Q: A phenylalanine near the end of the target's chain sits in a loop, facing a helical minibinder. The target is a MoaD/ThiS family protein from Flavobacterium.

Target: MQIKIKYFGQLTDITHKEEEIIFIDKDKITCIELIDNLLLKYKGLEEILFKIAINKKLQNKNYIINQEDEIALLPPFAGG

Starting binder: PSPLERRLAVRGMFRFLRSVERRIERYSLSDPEIVIAYLEMFVAEYGSTPEVEEMLRRLRAVAERKQ

Predicted structure:
């Protein structure tokens, strides 16, 4: 499946991009699985408690992602 | 949250709002509802600011035009 991910705020300092398309060799993945993939790709990302939004809603980590879902990573509110 | 925690969160929010503005200027914000939800969570936790209120107004208008 192909997943389009958008990065907001300070997250672009880590990814160096505002969006990308990621290829996953599965028909469905959970938010946790996507996060694990991103943490392997971007070293600095693990230090940030970012939020994830899917299809215009902030979703919990058990949400199952589909091919046409729109995904955004959003920065935490406070630096703690 | 403490006054210090709120002040830091407001400072971080300013940086976030700039990234949203750049997307709007480039016509690359396809889903304003995500940003609306994020800003509403911020307001619920830390209270609003004039900058957040103005961005919410802009984004709500954008979302209504898409329909």
């Amino acid at each position: 499946m192909q997943i389009k991910i958008k990065y907001f705020g300070q997250l672009t300092d880590i990814t160096h991009k505002e969006e990308e398309i990621i290829f996953i060799d599965k028909d469905k993945i959970t938010c946790i699985e996507l996060i694990d993939n991103l943490l392997l790709k971007y070293k600095g990302l693990e230090e940030i408690l970012f939020k994830i939004a899917i299809n215009k809603k902030l979703q919990n980590k058990n949400y199952i992602i589909n091919q046409e879902d729109e995904i955004a990573l959003l920065p935490p509110f406070a630096g703690g | 949250p403490s006054p210090l925690e709120r002040r830091l969160a407001v400072r971080g929010m300013f940086r976030f709002l700039r990234s949203v503005e750049r997307r709007i200027e480039r016509y690359s914000l396809s889903d304003p509802e995500i940003v609306i939800a994020y800003l509403e969570m911020f307001v619920a936790e830390y209270g609003s600011t004039p900058e957040v209120e103005e961005m919410l107004r802009r984004l709500r208008a954008v979302a209504e035009r898409k329909q």

How do they meet?

A: The structures and outcomes here are all computed, not measured. That phenylalanine, target Phe77, touches binder Ala9, Met13, Tyr38, Met41, Phe42 and Tyr46. The binder's first two helices also cover target Phe8, on a strand. Each candidate mutates the parent sequence, meaning the best binder so far, and is compared with it.

Q: Tell me plainly whether arginine 15 to methionine with phenylalanine 16 to tyrosine helps or harms predicted binding.

A: It harms. In the first helix, Arg15 forms a salt bridge with target Asp13, while Phe16 lies against target Phe8, Leu74 and Pro75. With both replaced, the binder cannot be placed reliably, and neither mutation can be blamed alone.

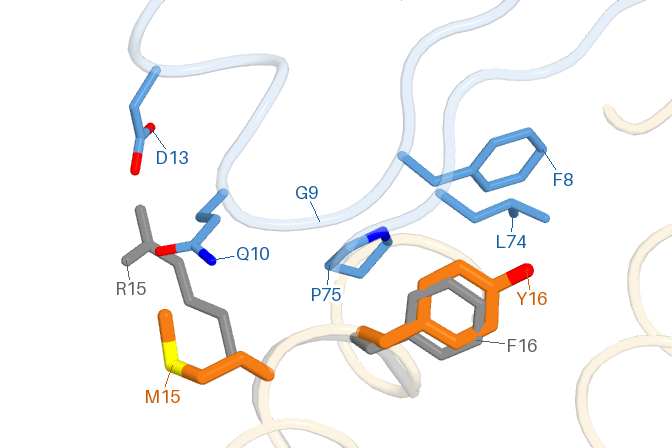
Arginine 15 to methionine and phenylalanine 16 to tyrosine, old side chains gray and new orange, with target residues including Phe8 and Asp13 in blue. The close-ups each come from a single predicted structure, whose polar contacts are dashed; the text counts only contacts that most of the models share.

Q: Is the glycine 12 to asparagine candidate predicted to bind more strongly?

A: Yes, it appears to. Gly12, in the first helix, has no lasting contact, whereas Asn12 hydrogen-bonds to the backbone of target Phe77, plausibly securing that loop. This becomes the parent sequence.

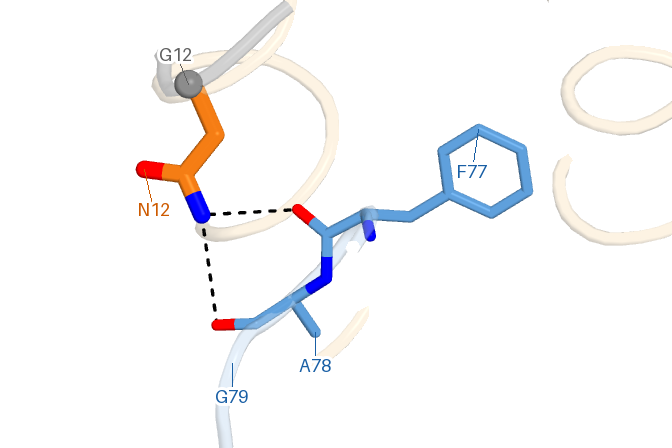
Glycine 12 to asparagine, beside target Phe77, Ala78 and Gly79.

Q: Characterise the outcome of alanine 9 to lysine.

A: Impaired predicted binding. Ala9 nestles against target Phe77 and Ala78, and lysine leaves no dependable binding arrangement. A long, charged side chain probably suits this nonpolar spot poorly.

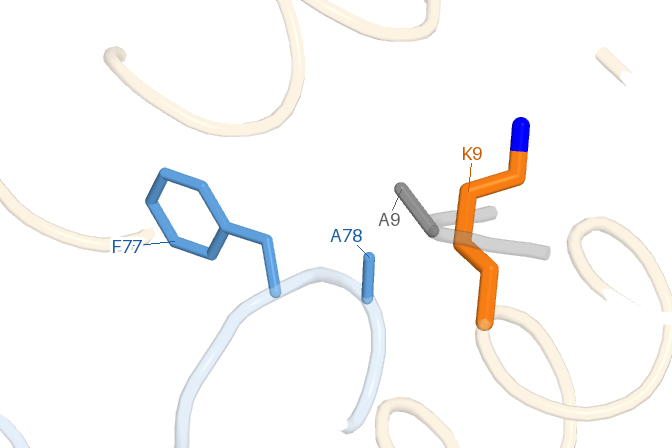
Alanine 9 to lysine, beside target Phe77 and Ala78.

Q: Does arginine 23 to lysine push modelled affinity up or down?

A: Neither direction, it seems. Arg23's hydrogen bonds to the target backbone at Tyr7 and Glu18 give way to a salt bridge with Glu18, perhaps an even trade. The parent sequence keeps arginine.

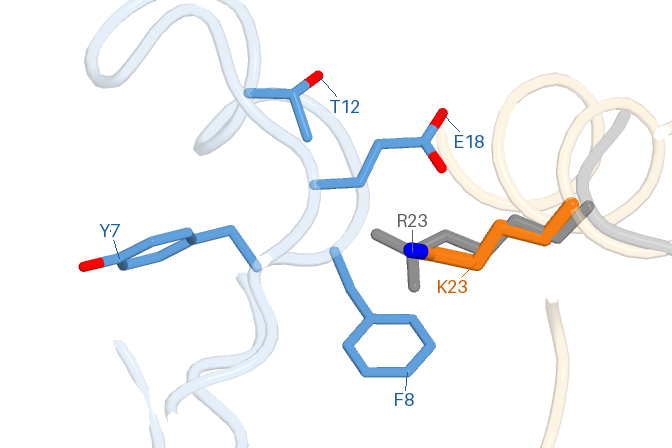
Arginine 23 to lysine, near target Tyr7, Phe8 and Glu18.

Q: Give a verdict on phenylalanine 42 to glutamate: tighter, looser or the same?

A: Looser, by prediction. Phe42, in the second helix, rests against target Phe77. Glutamate yields no trustworthy complex, probably because a charge replaces a hydrophobic partner for that ring.

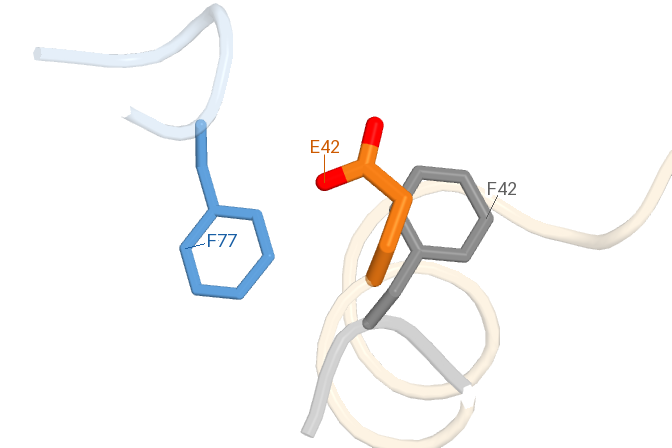
Phenylalanine 42 to glutamate, beside target Phe77.

Q: Does glutamate 5 to arginine, together with phenylalanine 42 to glutamate, improve recognition?

A: No, predicted recognition worsens. Binder Glu5 only grazes target Ala78, and arginine there fails to offset the loss of Phe42. The binder's placement is again uncertain.

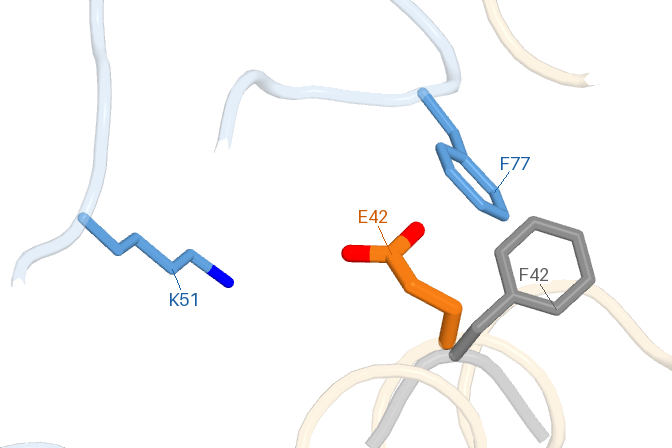
Phenylalanine 42 to glutamate, near target Lys51 and Phe77.

Q: Does methionine 41 to glutamine help or harm?

A: It helps predicted binding and joins Asn12 in the parent sequence. Both side chains reach from the second helix to target Leu58 and Phe77, and binder Ser19 and Arg23 each lose a hydrogen bond, so the contacts don't explain the gain.

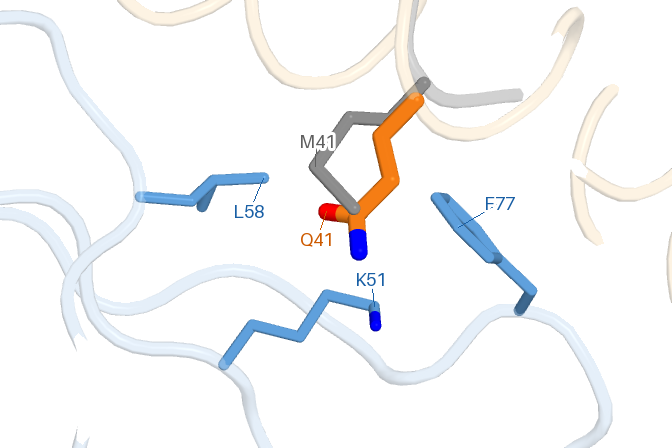
Methionine 41 to glutamine, near target Leu58 and Phe77.

Q: Is alanine 9 to phenylalanine predicted to strengthen binding?

A: No, it appears to weaken it. The new ring touches target Ala78 as well as Phe77, but binder Asn12 and Met13 lose their hold on Phe77. The bulk may displace the target's loop.

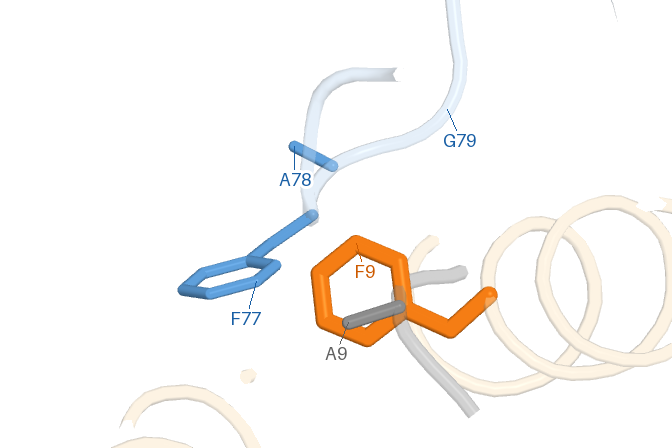
Alanine 9 to phenylalanine, beside target Phe77, Ala78 and Gly79.

Q: How would you characterise phenylalanine 42 to leucine?

A: Impaired binding is expected. Leucine still meets target Phe77, but binder Ala9, Asn12 and Met13 all let go of that residue. Contacts gained farther along the first helix apparently cannot compensate.

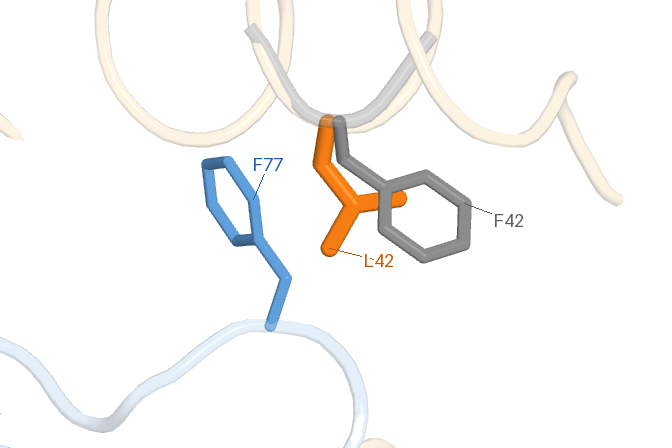
Phenylalanine 42 to leucine, beside target Phe77.

Q: Does glutamate 40 to glutamine move affinity up or down?

A: Neither, in the predictions. This second-helix position has no persistent target contact with or without its charge. Glu40 stays.

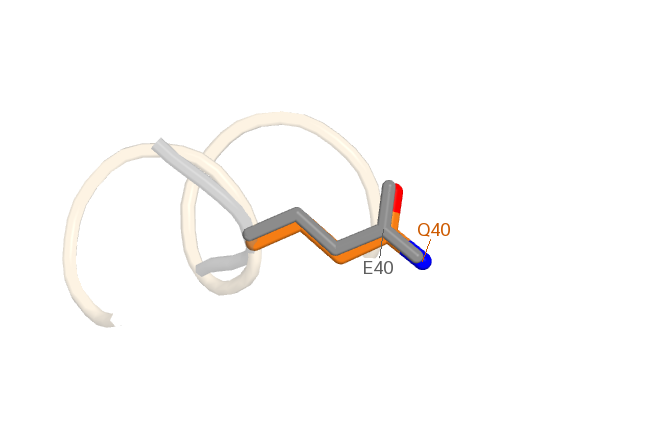
Glutamate 40 to glutamine, with no target residue close enough to draw.

Q: Tighter, looser or the same for aspartate 31 to serine with proline 32 to leucine?

A: Far tighter, as computed, and both enter the parent sequence. Early in the second helix, Asp31 forms a salt bridge with target Lys6 but sits near the like charge of target Glu70. Ser31 hydrogen-bonds to Lys6 and touches target Phe8. Neither residue at binder position 32 engages the target, though replacing proline could steady the helix. This candidate cannot separate the two effects.

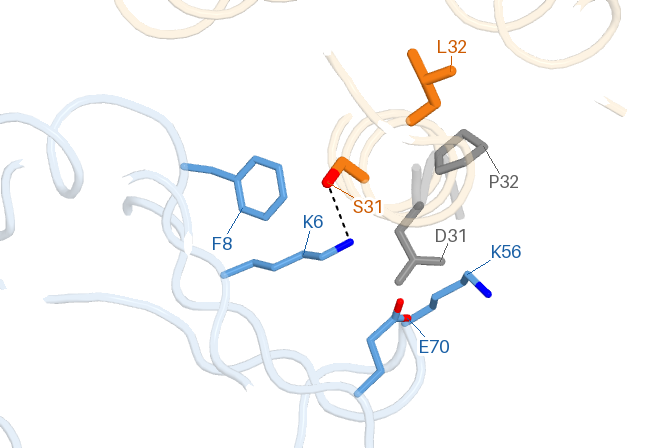
Aspartate 31 to serine and proline 32 to leucine, near target Lys6, Phe8 and Glu70.

Q: Does phenylalanine 14 to histidine with serine 31 to aspartate improve recognition?

A: No, predicted recognition is about the same, so neither is kept. Binder position 14 stays out of contact. Asp31 restores the salt bridge to target Lys6, while binder Ser28 and Ser30 lose their hydrogen bonds to it. This hints that Leu32 drives the previous gain, although the accompanying histidine clouds the comparison.

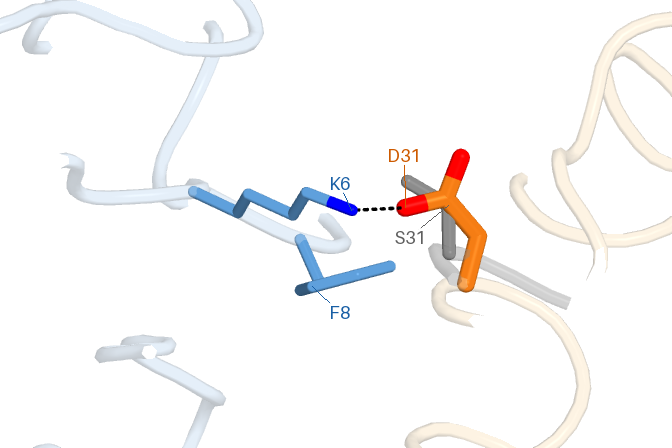
Serine 31 to aspartate, beside target Lys6 and Phe8.

Q: Tell me whether phenylalanine 42 to isoleucine helps or harms.

A: It harms predicted binding greatly. Isoleucine still touches target Phe77, but binder Asn12 and Gln41 lose their contacts with it. Taken with leucine's result, this suggests that the flat aromatic ring matters beyond its hydrophobicity.

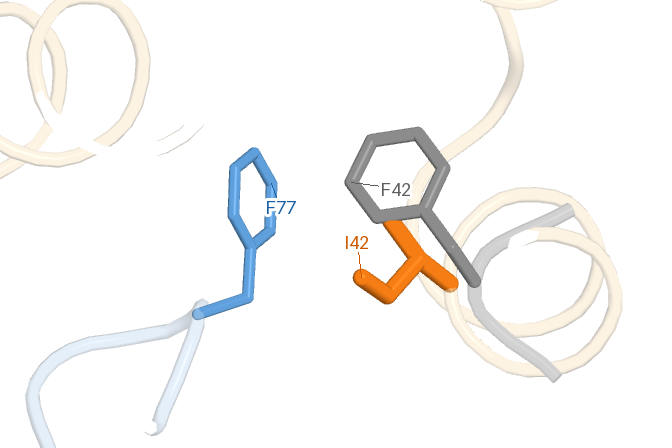
Phenylalanine 42 to isoleucine, beside target Phe77.

Q: Is the phenylalanine 16 to histidine candidate predicted to bind more strongly?

A: No, more weakly. Phe16 spans target Phe8, Gly9 and Pro75, whereas histidine reaches only Pro75. Despite new hydrogen bonds elsewhere, the smaller, more polar ring seems to cover this patch inadequately.

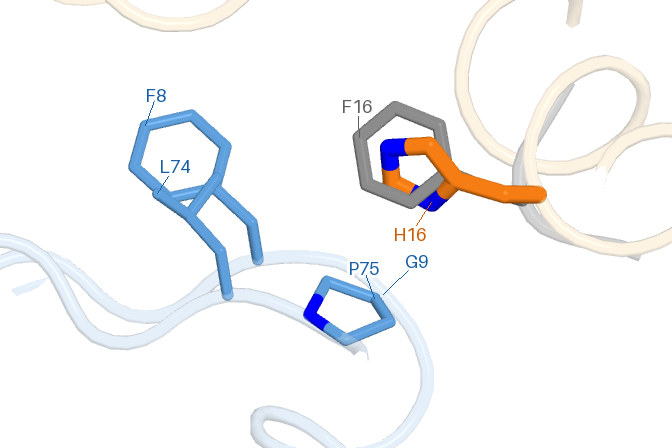
Phenylalanine 16 to histidine, near target Phe8, Gly9 and Pro75.

Q: Characterise isoleucine 34 to leucine.

A: Impaired modelled binding. From the second helix, Ile34 contacts target Phe8, Glu70, Ala72 and Leu74. Leucine exchanges Glu70 and Ala72 for target Lys56. The two side chains are the same size, so shape probably matters.

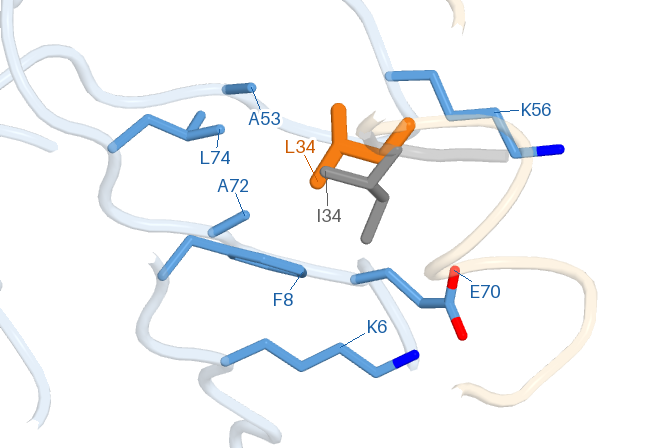
Isoleucine 34 to leucine, among target Phe8, Lys56, Glu70, Ala72 and Leu74.

Q: In your opinion, does serine 19 to aspartate push affinity up or down?

A: Neither direction is predicted. Ser19 just brushes target Gly9, and aspartate makes fuller contact without evident benefit. Serine stays.

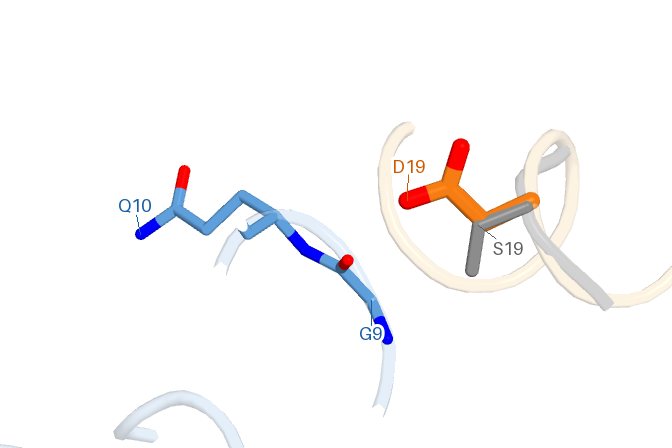
Serine 19 to aspartate, beside target Gly9 and Gln10.

Q: What is the verdict on arginine 15 to glutamine?

A: About the same predicted binding. Arg15 lies against target Gln10 and hydrogen-bonds to it, while glutamine makes no sustained contact, so that interaction looks dispensable. The parent sequence is unchanged.

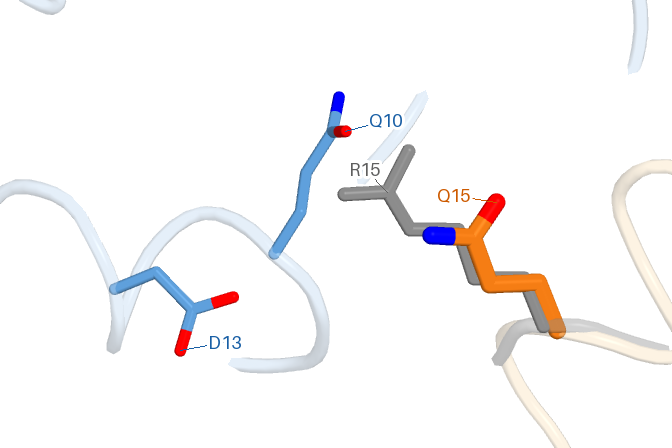
Arginine 15 to glutamine, near target Gln10 and Asp13.

Q: Does arginine 15 to asparagine confer improved recognition?

A: No, computed recognition is essentially unaffected. The shorter amide also gives up target Gln10 at no apparent cost. Arg15 remains.

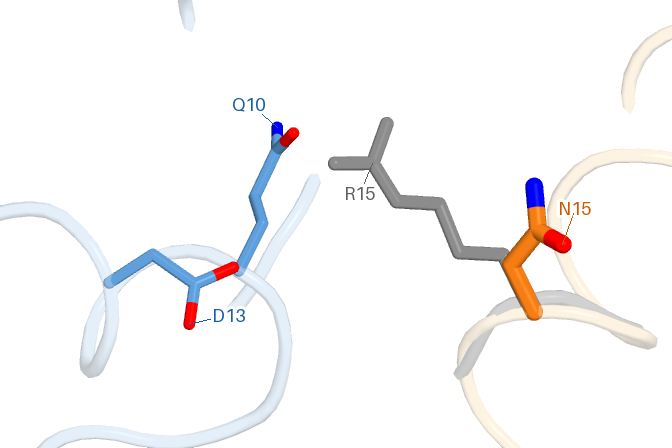
Arginine 15 to asparagine, near target Gln10 and Asp13.

Q: Does alanine 9 to methionine with isoleucine 34 to valine help or harm?

A: It harms predicted binding. Met9 touches target Ala78 instead of Phe77, which also slips away from binder Asn12 and Met13. Val34 retains Ile34's partners except target Glu70. Either mutation, or both, could be responsible.

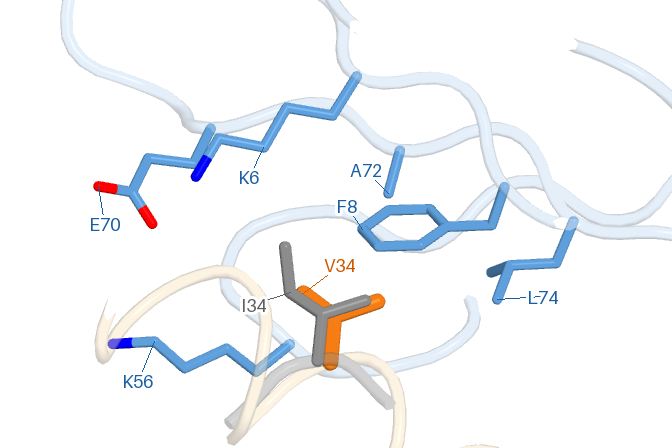
Isoleucine 34 to valine, among target Phe8, Glu70, Ala72 and Leu74.

Q: Which design comes out best overall?

A: The one combining glycine 12 to asparagine, methionine 41 to glutamine, aspartate 31 to serine and proline 32 to leucine. It is predicted to bind far better than the start, with a confidently modelled interface.

Final binder: PSPLERRLAVRNMFRFLRSVERRIERYSLSSLEIVIAYLEQFVAEYGSTPEVEEMLRRLRAVAERKQ

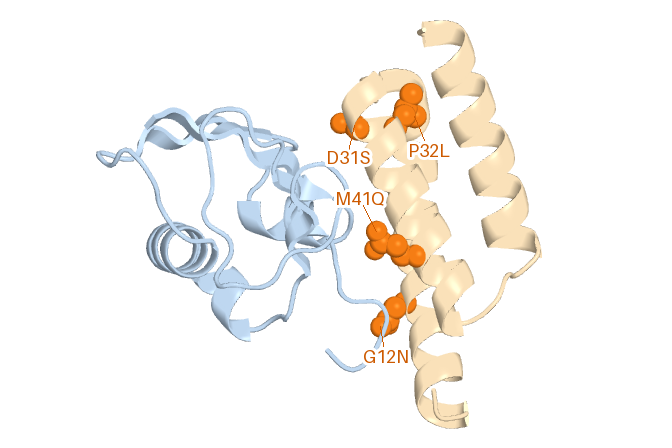
The final complex, with the target pale blue, the binder pale orange and side chains that differ from the start as orange spheres.

Q: What does this target want from a binder?

A: The predictions favor a close fit around two target phenylalanines. Around target Phe77, they prefer a binder with small Ala9, aromatic Phe42, glutamine over methionine at 41, and Asn12 to hydrogen-bond to the loop's backbone. Binder Met13, Tyr38 and Tyr46 complete that enclosure, though no candidate varies them.

Around target Phe8, they favor the binder's hydrophobic Phe16 ring and branched Ile34, with Ser31 and Leu32 together near the start of the second helix. Binder positions 15, 19, 23 and 40 tolerate the polar substitutions tried singly. The predictions argue against bulky residues at 9, aliphatic or acidic replacements at 42, histidine at 16 and leucine at 34.